The surface covered by this nanobody is mostly helical: stretches of two helices, with a loop residue and a short piece of strand at their edges. It belongs to a polymerase nucleotidyl transferase domain-containing protein from Betaproteobacteria. Every structure and every verdict on binding here comes from computation, and none from experiment.

Target sequence: MSQMKCRVLFGPANIGDIINETRKAIQTITLVESRLSSVYGFGSAFRGEEFQDIDILAVLGKKTGSMIETYYALREVLVSATRMYGAPIHLTVLTEPEFESRPLKCMKELVPLWTNES

Starting nanobody sequence: QVQLQESGGGLVQAGGSLRLSCAVSGSIFSTHAMGWYRQAPGKQREFVASITTLGYTFYRDSVKGRFTISRDNAKNTVYLQMNSLKPEDTAVYYCNAIVFPGPGSPEYYDYWGQGTQVTVSS

Predicted complex (target, then binder):
Amino acid sequence: MSQMKCRVLFGPANIGDIINETRKAIQTITLVESRLSSVYGFGSAFRGEEFQDIDILAVLGKKTGSMIETYYALREVLVSATRMYGAPIHLTVLTEPEFESRPLKCMKELVPLWTNES
Amino acid sequence: QVQLQESGGGLVQAGGSLRLSCAVSGSIFSTHAMGWYRQAPGKQREFVASITTLGYTFYRDSVKGRFTISRDNAKNTVYLQMNSLKPEDTAVYYCNAIVFPGPGSPEYYDYWGQGTQVTVSS
Repeated sequence: MSQMKCRVLFGPANIGDIINETRKAIQTITLVESRLSSVYGFGSAFRGEEFQDIDILAVLGKKTGSMIETYYALREVLVSATRMYGAPIHLTVLTEPEFESRPLKCMKELVPLWTNES
Repeated sequence: QVQLQESGGGLVQAGGSLRLSCAVSGSIFSTHAMGWYRQAPGKQREFVASITTLGYTFYRDSVKGRFTISRDNAKNTVYLQMNSLKPEDTAVYYCNAIVFPGPGSPEYYDYWGQGTQVTVSS
């Protein structure tokens, strides 16, 4: 039997726990990762809809550093903290100038997960 | 090939302590995250604790403050120190490694140990 690729769907009932664990993971890393400016959730999971993955947007502040290293460290932390829920994490990293240009349609409905303190 | 071997399980009275070890062998010096999961009979496997290559640690709420995960890079070994054990901690404990093959890659690979039994009597 052949079929189109079936995507696993997760219902809205799981999203509260996922958001909580995601916030905890981000808070843990932000104590030592000073390059982060803000982190947001977006996409169907954060709109309260059925979803296949968890979309996260991280914005880097003005400190210098490797975007690739920050992406990898943050992804490792997010995957490690939320694995019990089984939903894949899709992480996008932008610099503050890139974020300010609003290059993504999805940025209309960002849900704040964390912002650095002033 | 990556192999994970747990040890240190056993029978202990409530309030007692155990230290689990997981030795990692093979060519996985680039293993990025290590963790412990547990599974009681008739239940789904659940997350217990994890530690990243940079030393960030994460804990299931019910074990926070009682369990400590740590890593000895010289020995390629991860530990779980379990204090103030309760009967609900009774389970088979599994070591896990998550390997990320490279930056920006969406792929990652899981490696699992065979498990070690922890039994906490009341």

Residues are numbered sequentially along each chain, without an antibody numbering scheme, and CDR1, CDR2 and CDR3 are the nanobody's binding loops. Substitutions are always in the binder. Each design is made from and compared with the reference, the best design so far, which at first is the starting sequence.

Problem: Does S50W+S105N, in CDR2 and CDR3, move predicted binding up, down or leave it flat?

Solution: Down. The substitutions replace small serines with a bulky indole and an amide. Neither the starting nanobody nor this design can be placed reliably on the target, so there are no contacts to explain the decline. Both serines stay.

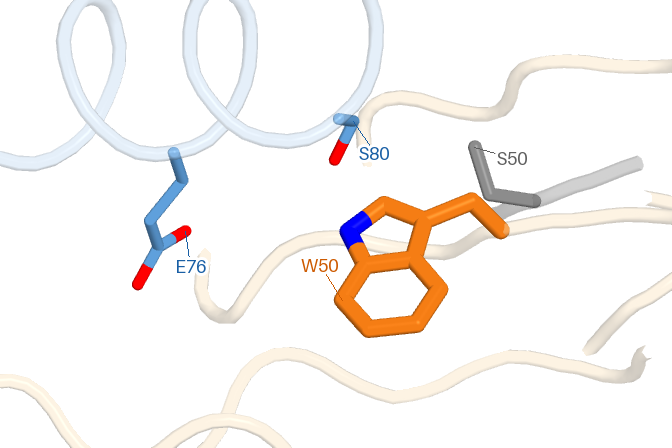
S50W is shown near target E76 and S80, with the old side chain gray, the new one orange and the target's residues blue. Only one of the repeated predictions is pictured each time, with dashes for its possible hydrogen bonds; the description keeps to bonds found in a majority of the models.

Problem: Rank F100Y, in CDR3, against the reference: which is predicted to bind more strongly?

Solution: The reference. Tyrosine adds a hydroxyl to the phenylalanine ring, but the binder's position remains uncertain with either residue, leaving the cause open. F100 is retained.

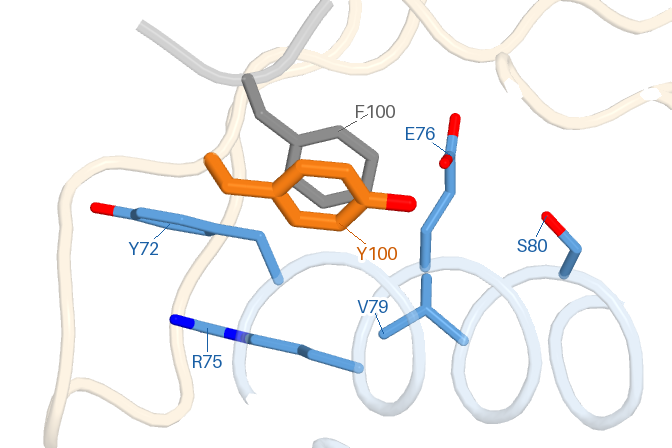
F100Y is shown with target Y72, R75, E76, V79 and S80.

Problem: Could you say whether L54R+P106T, in CDR2 and CDR3, is favourable for binding?

Solution: Yes, it is predicted to be favourable, and the binder now takes up a defined position. R54 forms salt bridges with target E33 and E69, acidic side chains whose charge leucine could not complement. T106 lightly brushes target R75 and I89. The charge pairing is an appealing explanation, although threonine also frees a backbone that proline constrained, and the two effects cannot be separated. This design becomes the reference.

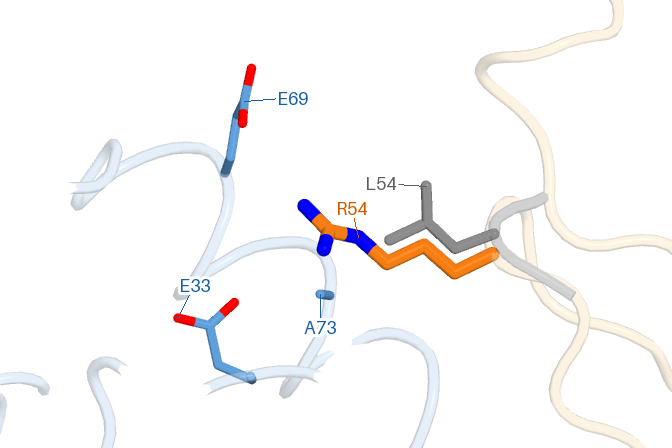
L54R is shown with target E33, E69 and A73.

Problem: Up, down or flat: what does S50G+F100P, in CDR2 and CDR3, do to predicted binding?

Solution: Sharply down. In the reference, S50 only grazes target S80, whereas F100 rests against target R75, E76 and V79. The new design has no dependable placement. Proline removes a broad aromatic surface and restricts the loop, which may be the larger problem, though glycine could also loosen CDR2. Both substitutions are dropped.

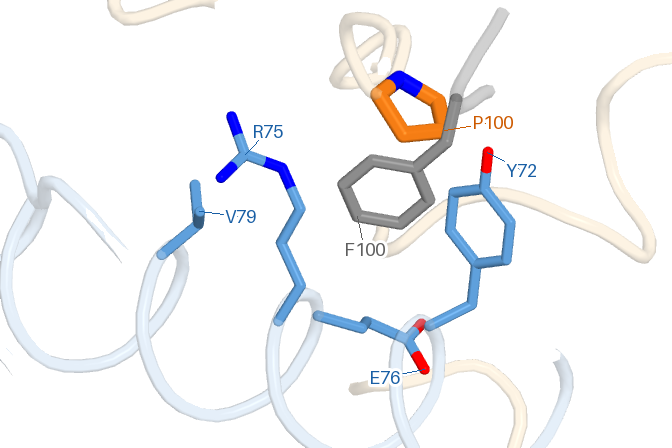
F100P is shown with target Y72, R75, E76 and V79.

Problem: Which is expected to bind more strongly, the CDR2 variant Y56M or the reference?

Solution: Neither; they look about equivalent. Y56 lies against target T28, V32 and V77, and methionine keeps these neighbours while also reaching I29. This largely nonpolar patch seems to accept a flexible hydrophobic chain about as readily as a ring. With no clear gain, Y56 stays.

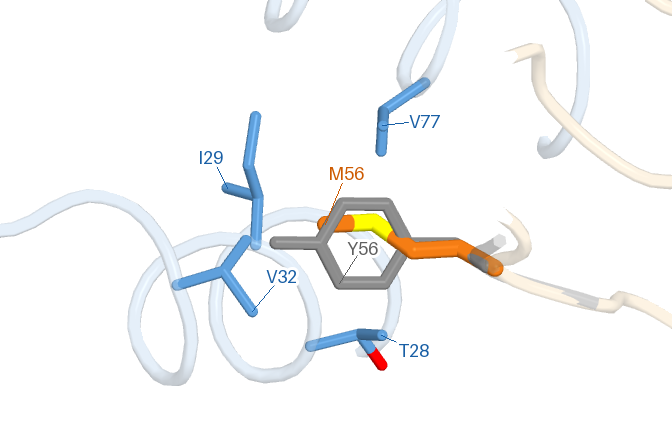
Y56M is shown with target T28, I29, V32 and V77.

Problem: Is F58R+F100Y, in CDR2 and CDR3, a favourable change?

Solution: No, it is predicted to be strongly unfavourable. F58 covers target A25, V77, S80 and A81, and F100 leans on target R75, E76 and V79; after the change, the binder cannot be positioned with confidence. Arginine plausibly suits the small, uncharged residues around position 58 poorly. However, F100Y has already fared worse alone in the starting sequence, so it may share the blame. Neither is kept.

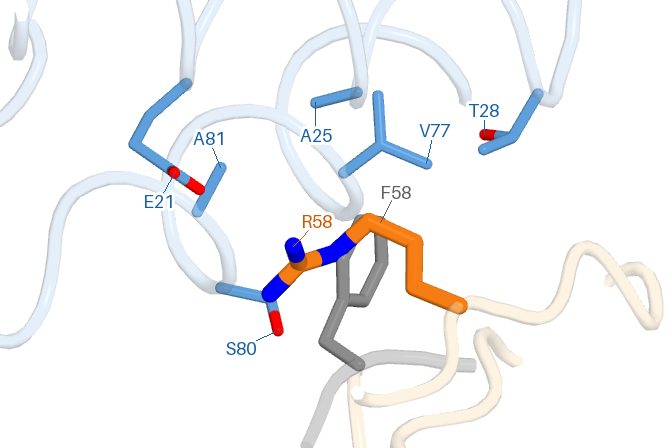
F58R is shown with target E21, A25, T28, V77, S80 and A81.

Problem: Does Y108R, in CDR3, send predicted binding up, down or nowhere?

Solution: Far down. Y108 sits against target V79, and with arginine in its place the binding arrangement becomes uncertain. The likely cost is exchanging a ring that covers a hydrophobic side chain for a positive charge, which target R83 nearby might also repel. The tyrosine remains.

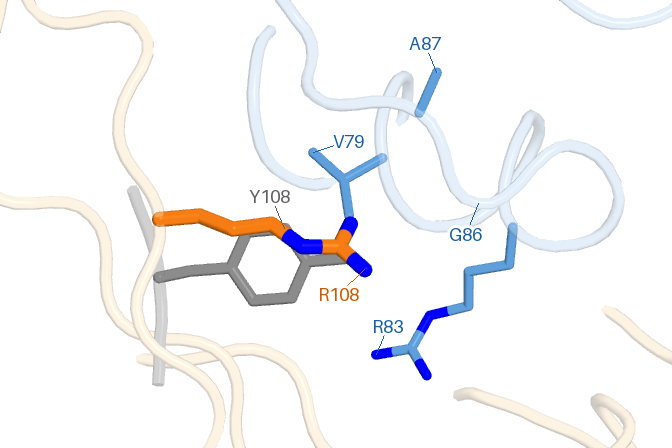
Y108R is shown with target V79, R83, G86 and A87.

Problem: Rank Y56D+F58Q, both in CDR2, against the reference: which should bind more strongly?

Solution: The reference, by a wide predicted margin. Together the two rings cover target A25, T28, V32, V77, S80 and A81, and the design lacking them has no trustworthy placement. Aspartate and glutamine interact well with water, so burying them on this mostly nonpolar surface is probably costly. Their separate shares are unknown, and both are discarded.

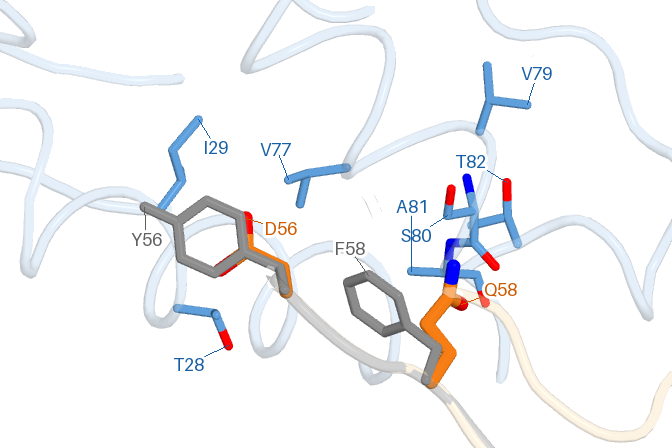
Y56D+F58Q is laid onto the earlier design's pose, with target residues including T28, I29, V77, S80 and A81.

Problem: Would you call T53P, in CDR2, favourable for binding?

Solution: No, the prediction is much worse. T53 nestles against target E76 and hydrogen-bonds to it through both backbone and side chain. Proline has neither a backbone NH nor a hydroxyl to offer a carboxylate, which probably explains why the modelled complex loses its definition. T53 is retained.

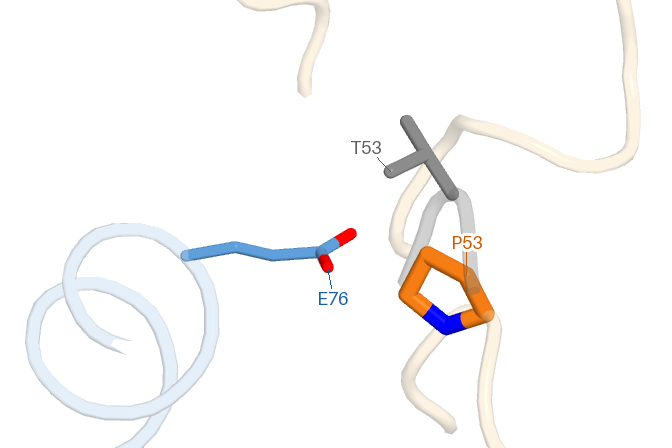
T53P is shown with target E76.

Problem: Up, down or flat: where does A33V+S105T, in CDR1 and CDR3, take predicted binding?

Solution: Up. Binder V33 touches target E76, as alanine did. T105 keeps the serine's backbone hydrogen bond to target R75 and adds one to Y71, while neighbouring binder T106 gains a hydrogen bond to the backbone of target I89. The branched side chains may fill space better or steady their loops, but neither can be credited alone. Both enter the reference.

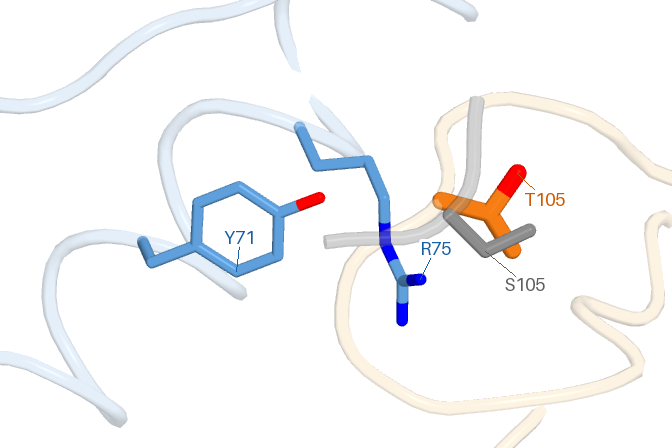
S105T is shown with target Y71 and R75.

Problem: Between the CDR2 variant F58L and the reference, which is expected to bind more strongly?

Solution: The variant appears stronger. Leucine preserves the ring's contacts with target A25, V77 and S80 and also meets T28 and A81. Elsewhere, binder Y37 settles against target M84, binder Y108 against target R83, and binder D61 forms a salt bridge with target K24, although binder Y56 loses touch with target V77. A smaller side chain that is still hydrophobic may let the surfaces seat more closely. F58L is carried forward.

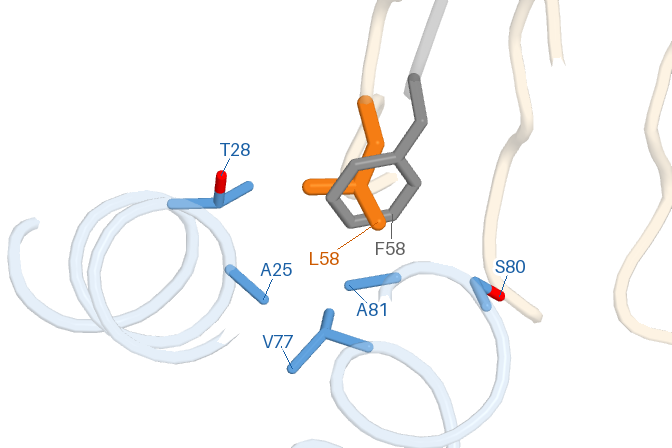
F58L is shown with target A25, T28, V77, S80 and A81.

Problem: Is Y56F+D110G, in CDR2 and CDR3, a favourable change?

Solution: No, predicted binding falls steeply, and the binder's placement becomes unreliable. In the current reference, Y56 lies on target T28, I29 and V32 and hydrogen-bonds to target E33, while D110 rests against target R83 in a salt bridge. The substitutions remove both the hydroxyl and the carboxylate. Since methionine was tolerated at 56 earlier, D110G is the more suspect, though it is not tested alone. Both are set aside.

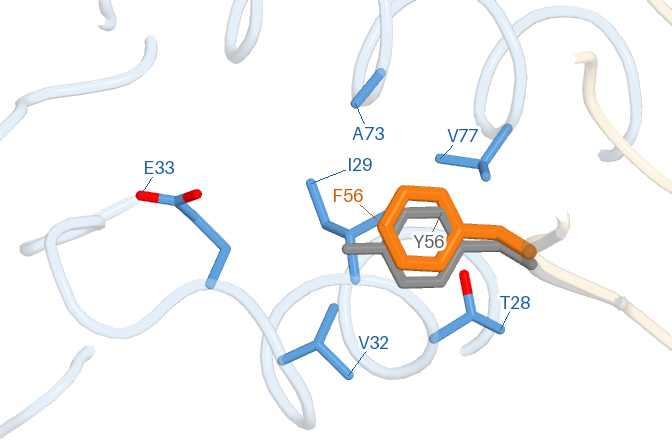
Y56F is shown with target T28, I29, V32, E33, A73 and V77.

Problem: Does G104F, in CDR3, move predicted binding up, down or leave it flat?

Solution: Up. Yet phenylalanine, like glycine, only skims target Y71 and R75. Binder P103 even loses its close contact with target Y72, while binder Y108 loses a hydrogen bond, and binder D110 some packing, with target R83. The contacts do not explain the gain; one possibility is that replacing glycine limits the loop's flexibility. This design becomes the reference.

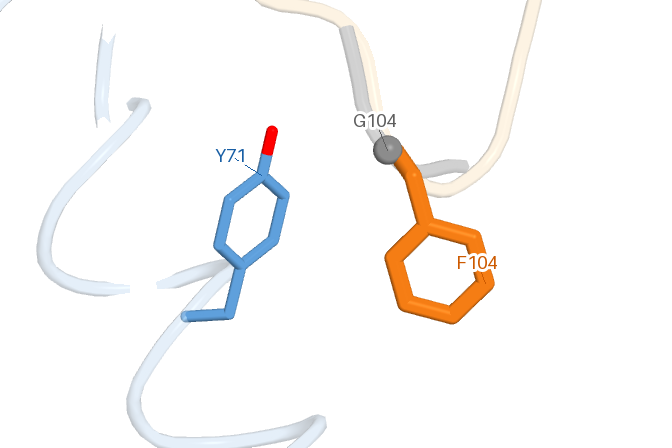
G104F is shown with target Y71.

Problem: Rank H32K+Y109E, in CDR1 and CDR3, against the reference: which is predicted to bind more strongly?

Solution: The reference. Neither binder position makes a lasting contact with the target, before or after. Binder R54 does lose its salt bridge to target E33, so the new charges may act indirectly, perhaps by shifting the loops. Neither substitution is kept.

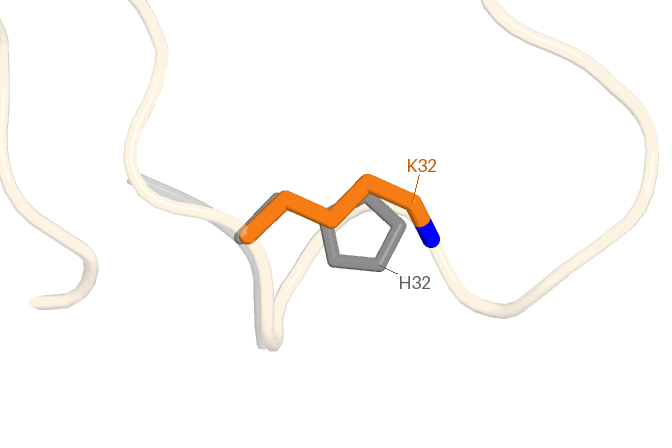
H32K is shown with no target residue close enough to draw.

Problem: Could you say whether P103Y+T106I, both in CDR3, is favourable?

Solution: No, it is predicted to be unfavourable. P103 has only glancing contact with target Y71, Y72 and R75, whereas Y103 makes a backbone hydrogen bond to Y72. I106 spreads over target R75, V79, I89 and L91, and binder F104 closes onto target Y71. But isoleucine cannot make the threonine's hydrogen bond to the backbone of target I89. That loss, or the loss of proline's rigidity, may outweigh the added contact. P103 and T106 stay.

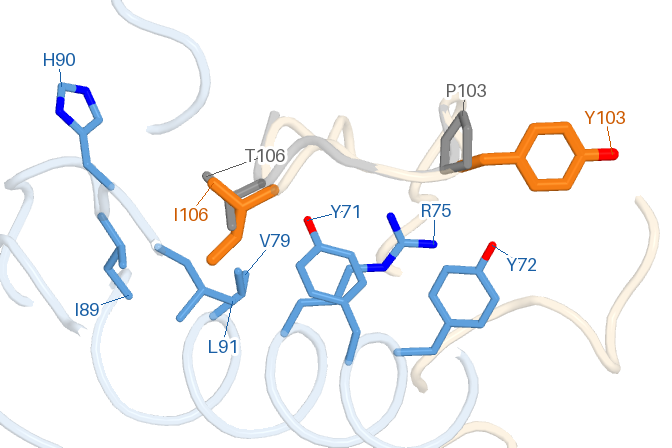
P103Y+T106I is shown with target residues including Y71, Y72, R75, V79, I89 and L91.

Problem: Up, down or flat: how does I98L, in CDR3, affect predicted binding?

Solution: Down. Both isomers lie against target R83, and the variant even gains contacts between binder F104 and target Y71 and between binder T106 and target V79. These do not account for the decline. Isoleucine's branching next to the backbone may support the loop better, and I98 is retained.

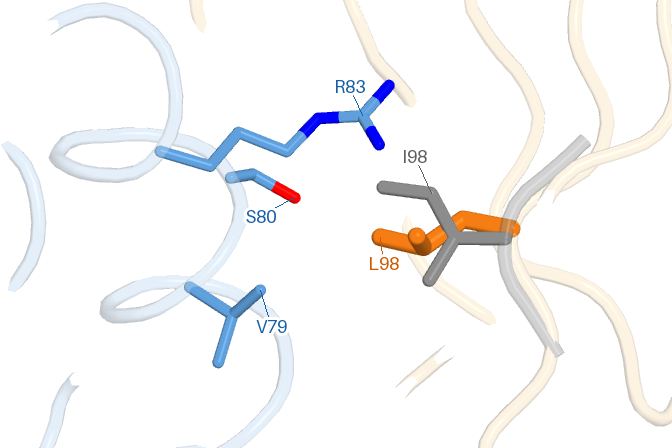
I98L is shown with target V79, S80 and R83.

Problem: Which should bind more strongly, the CDR1 variant I28S or the reference?

Solution: The reference is predicted to be stronger. Binder position 28 has no persistent target contact with either side chain. Binder F104 gains packing and a backbone hydrogen bond with target Y71, which leaves the decline unexplained. Isoleucine may help shape CDR1, and it stays.

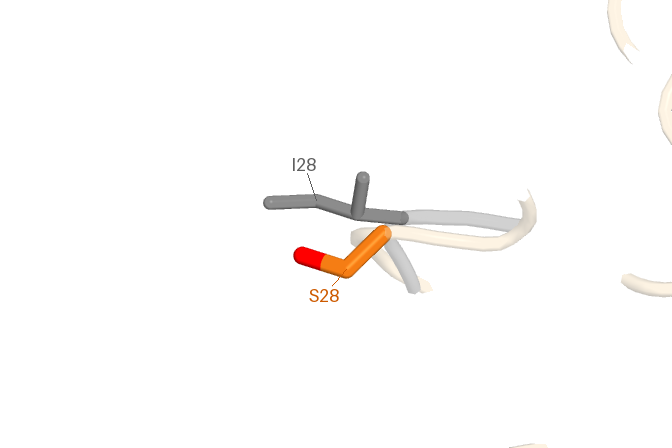
I28S is shown with no target residue close enough to draw.

The best design overall carries A33V+L54R+F58L+G104F+S105T+P106T. It is predicted to bind far better than the starting nanobody, with moderate confidence in the modelled interface.

Final nanobody sequence: QVQLQESGGGLVQAGGSLRLSCAVSGSIFSTHVMGWYRQAPGKQREFVASITTRGYTLYRDSVKGRFTISRDNAKNTVYLQMNSLKPEDTAVYYCNAIVFPGPFTTEYYDYWGQGTQVTVSS

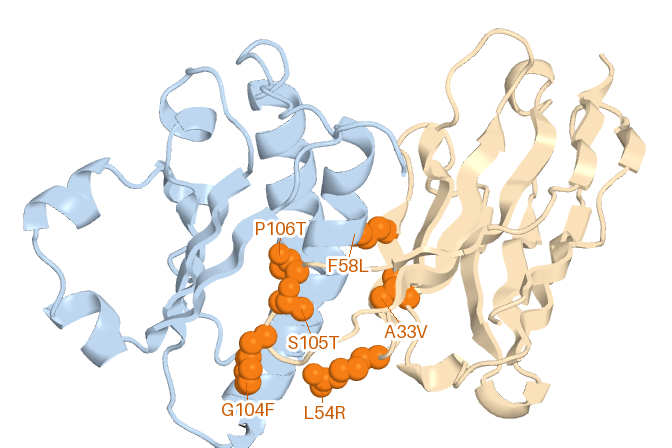
The whole final complex is shown with the target pale blue, the binder pale orange and the side chains that differ from the start as orange spheres.

The predictions favour hydrophobic cover for the patch formed by target A25, T28, I29, V32 and V77. Leucine does better than phenylalanine at binder position 58, and tyrosine or methionine serves at 56. Around this patch they favour complementary charges and hydrogen bonds: binder R54 pairs with target E33 and E69, binder D61 with target K24 despite the like charge of nearby E21, and binder T53 donates hydrogen bonds to target E76, which binder V33 and T52 also touch.

Along CDR3, the favoured arrangement places the rings of binder F100 and Y108 against target V79. Target R83 is flanked by binder I98 and Y108, hydrogen-bonded by binder Y37 and N96, and paired with binder D110. At the loop's tip, the backbone of binder G102 and T105 bonds to target R75, T105 also reaches target Y71, and the hydroxyl of binder T106 meets the backbone of target I89. Phenylalanine is preferred to glycine at 104, for reasons that remain unclear.

The predictions argue against proline at binder position 53, arginine at 108, leucine at 98 and tyrosine at 100. From combined substitutions, they also caution against polar or charged replacements at 56 and 58 and against removing the side chains of T106 or D110 from their polar partners. Extra contacts alone do not ensure better predicted binding, and positions that make no steady contact with the target are not necessarily free to change.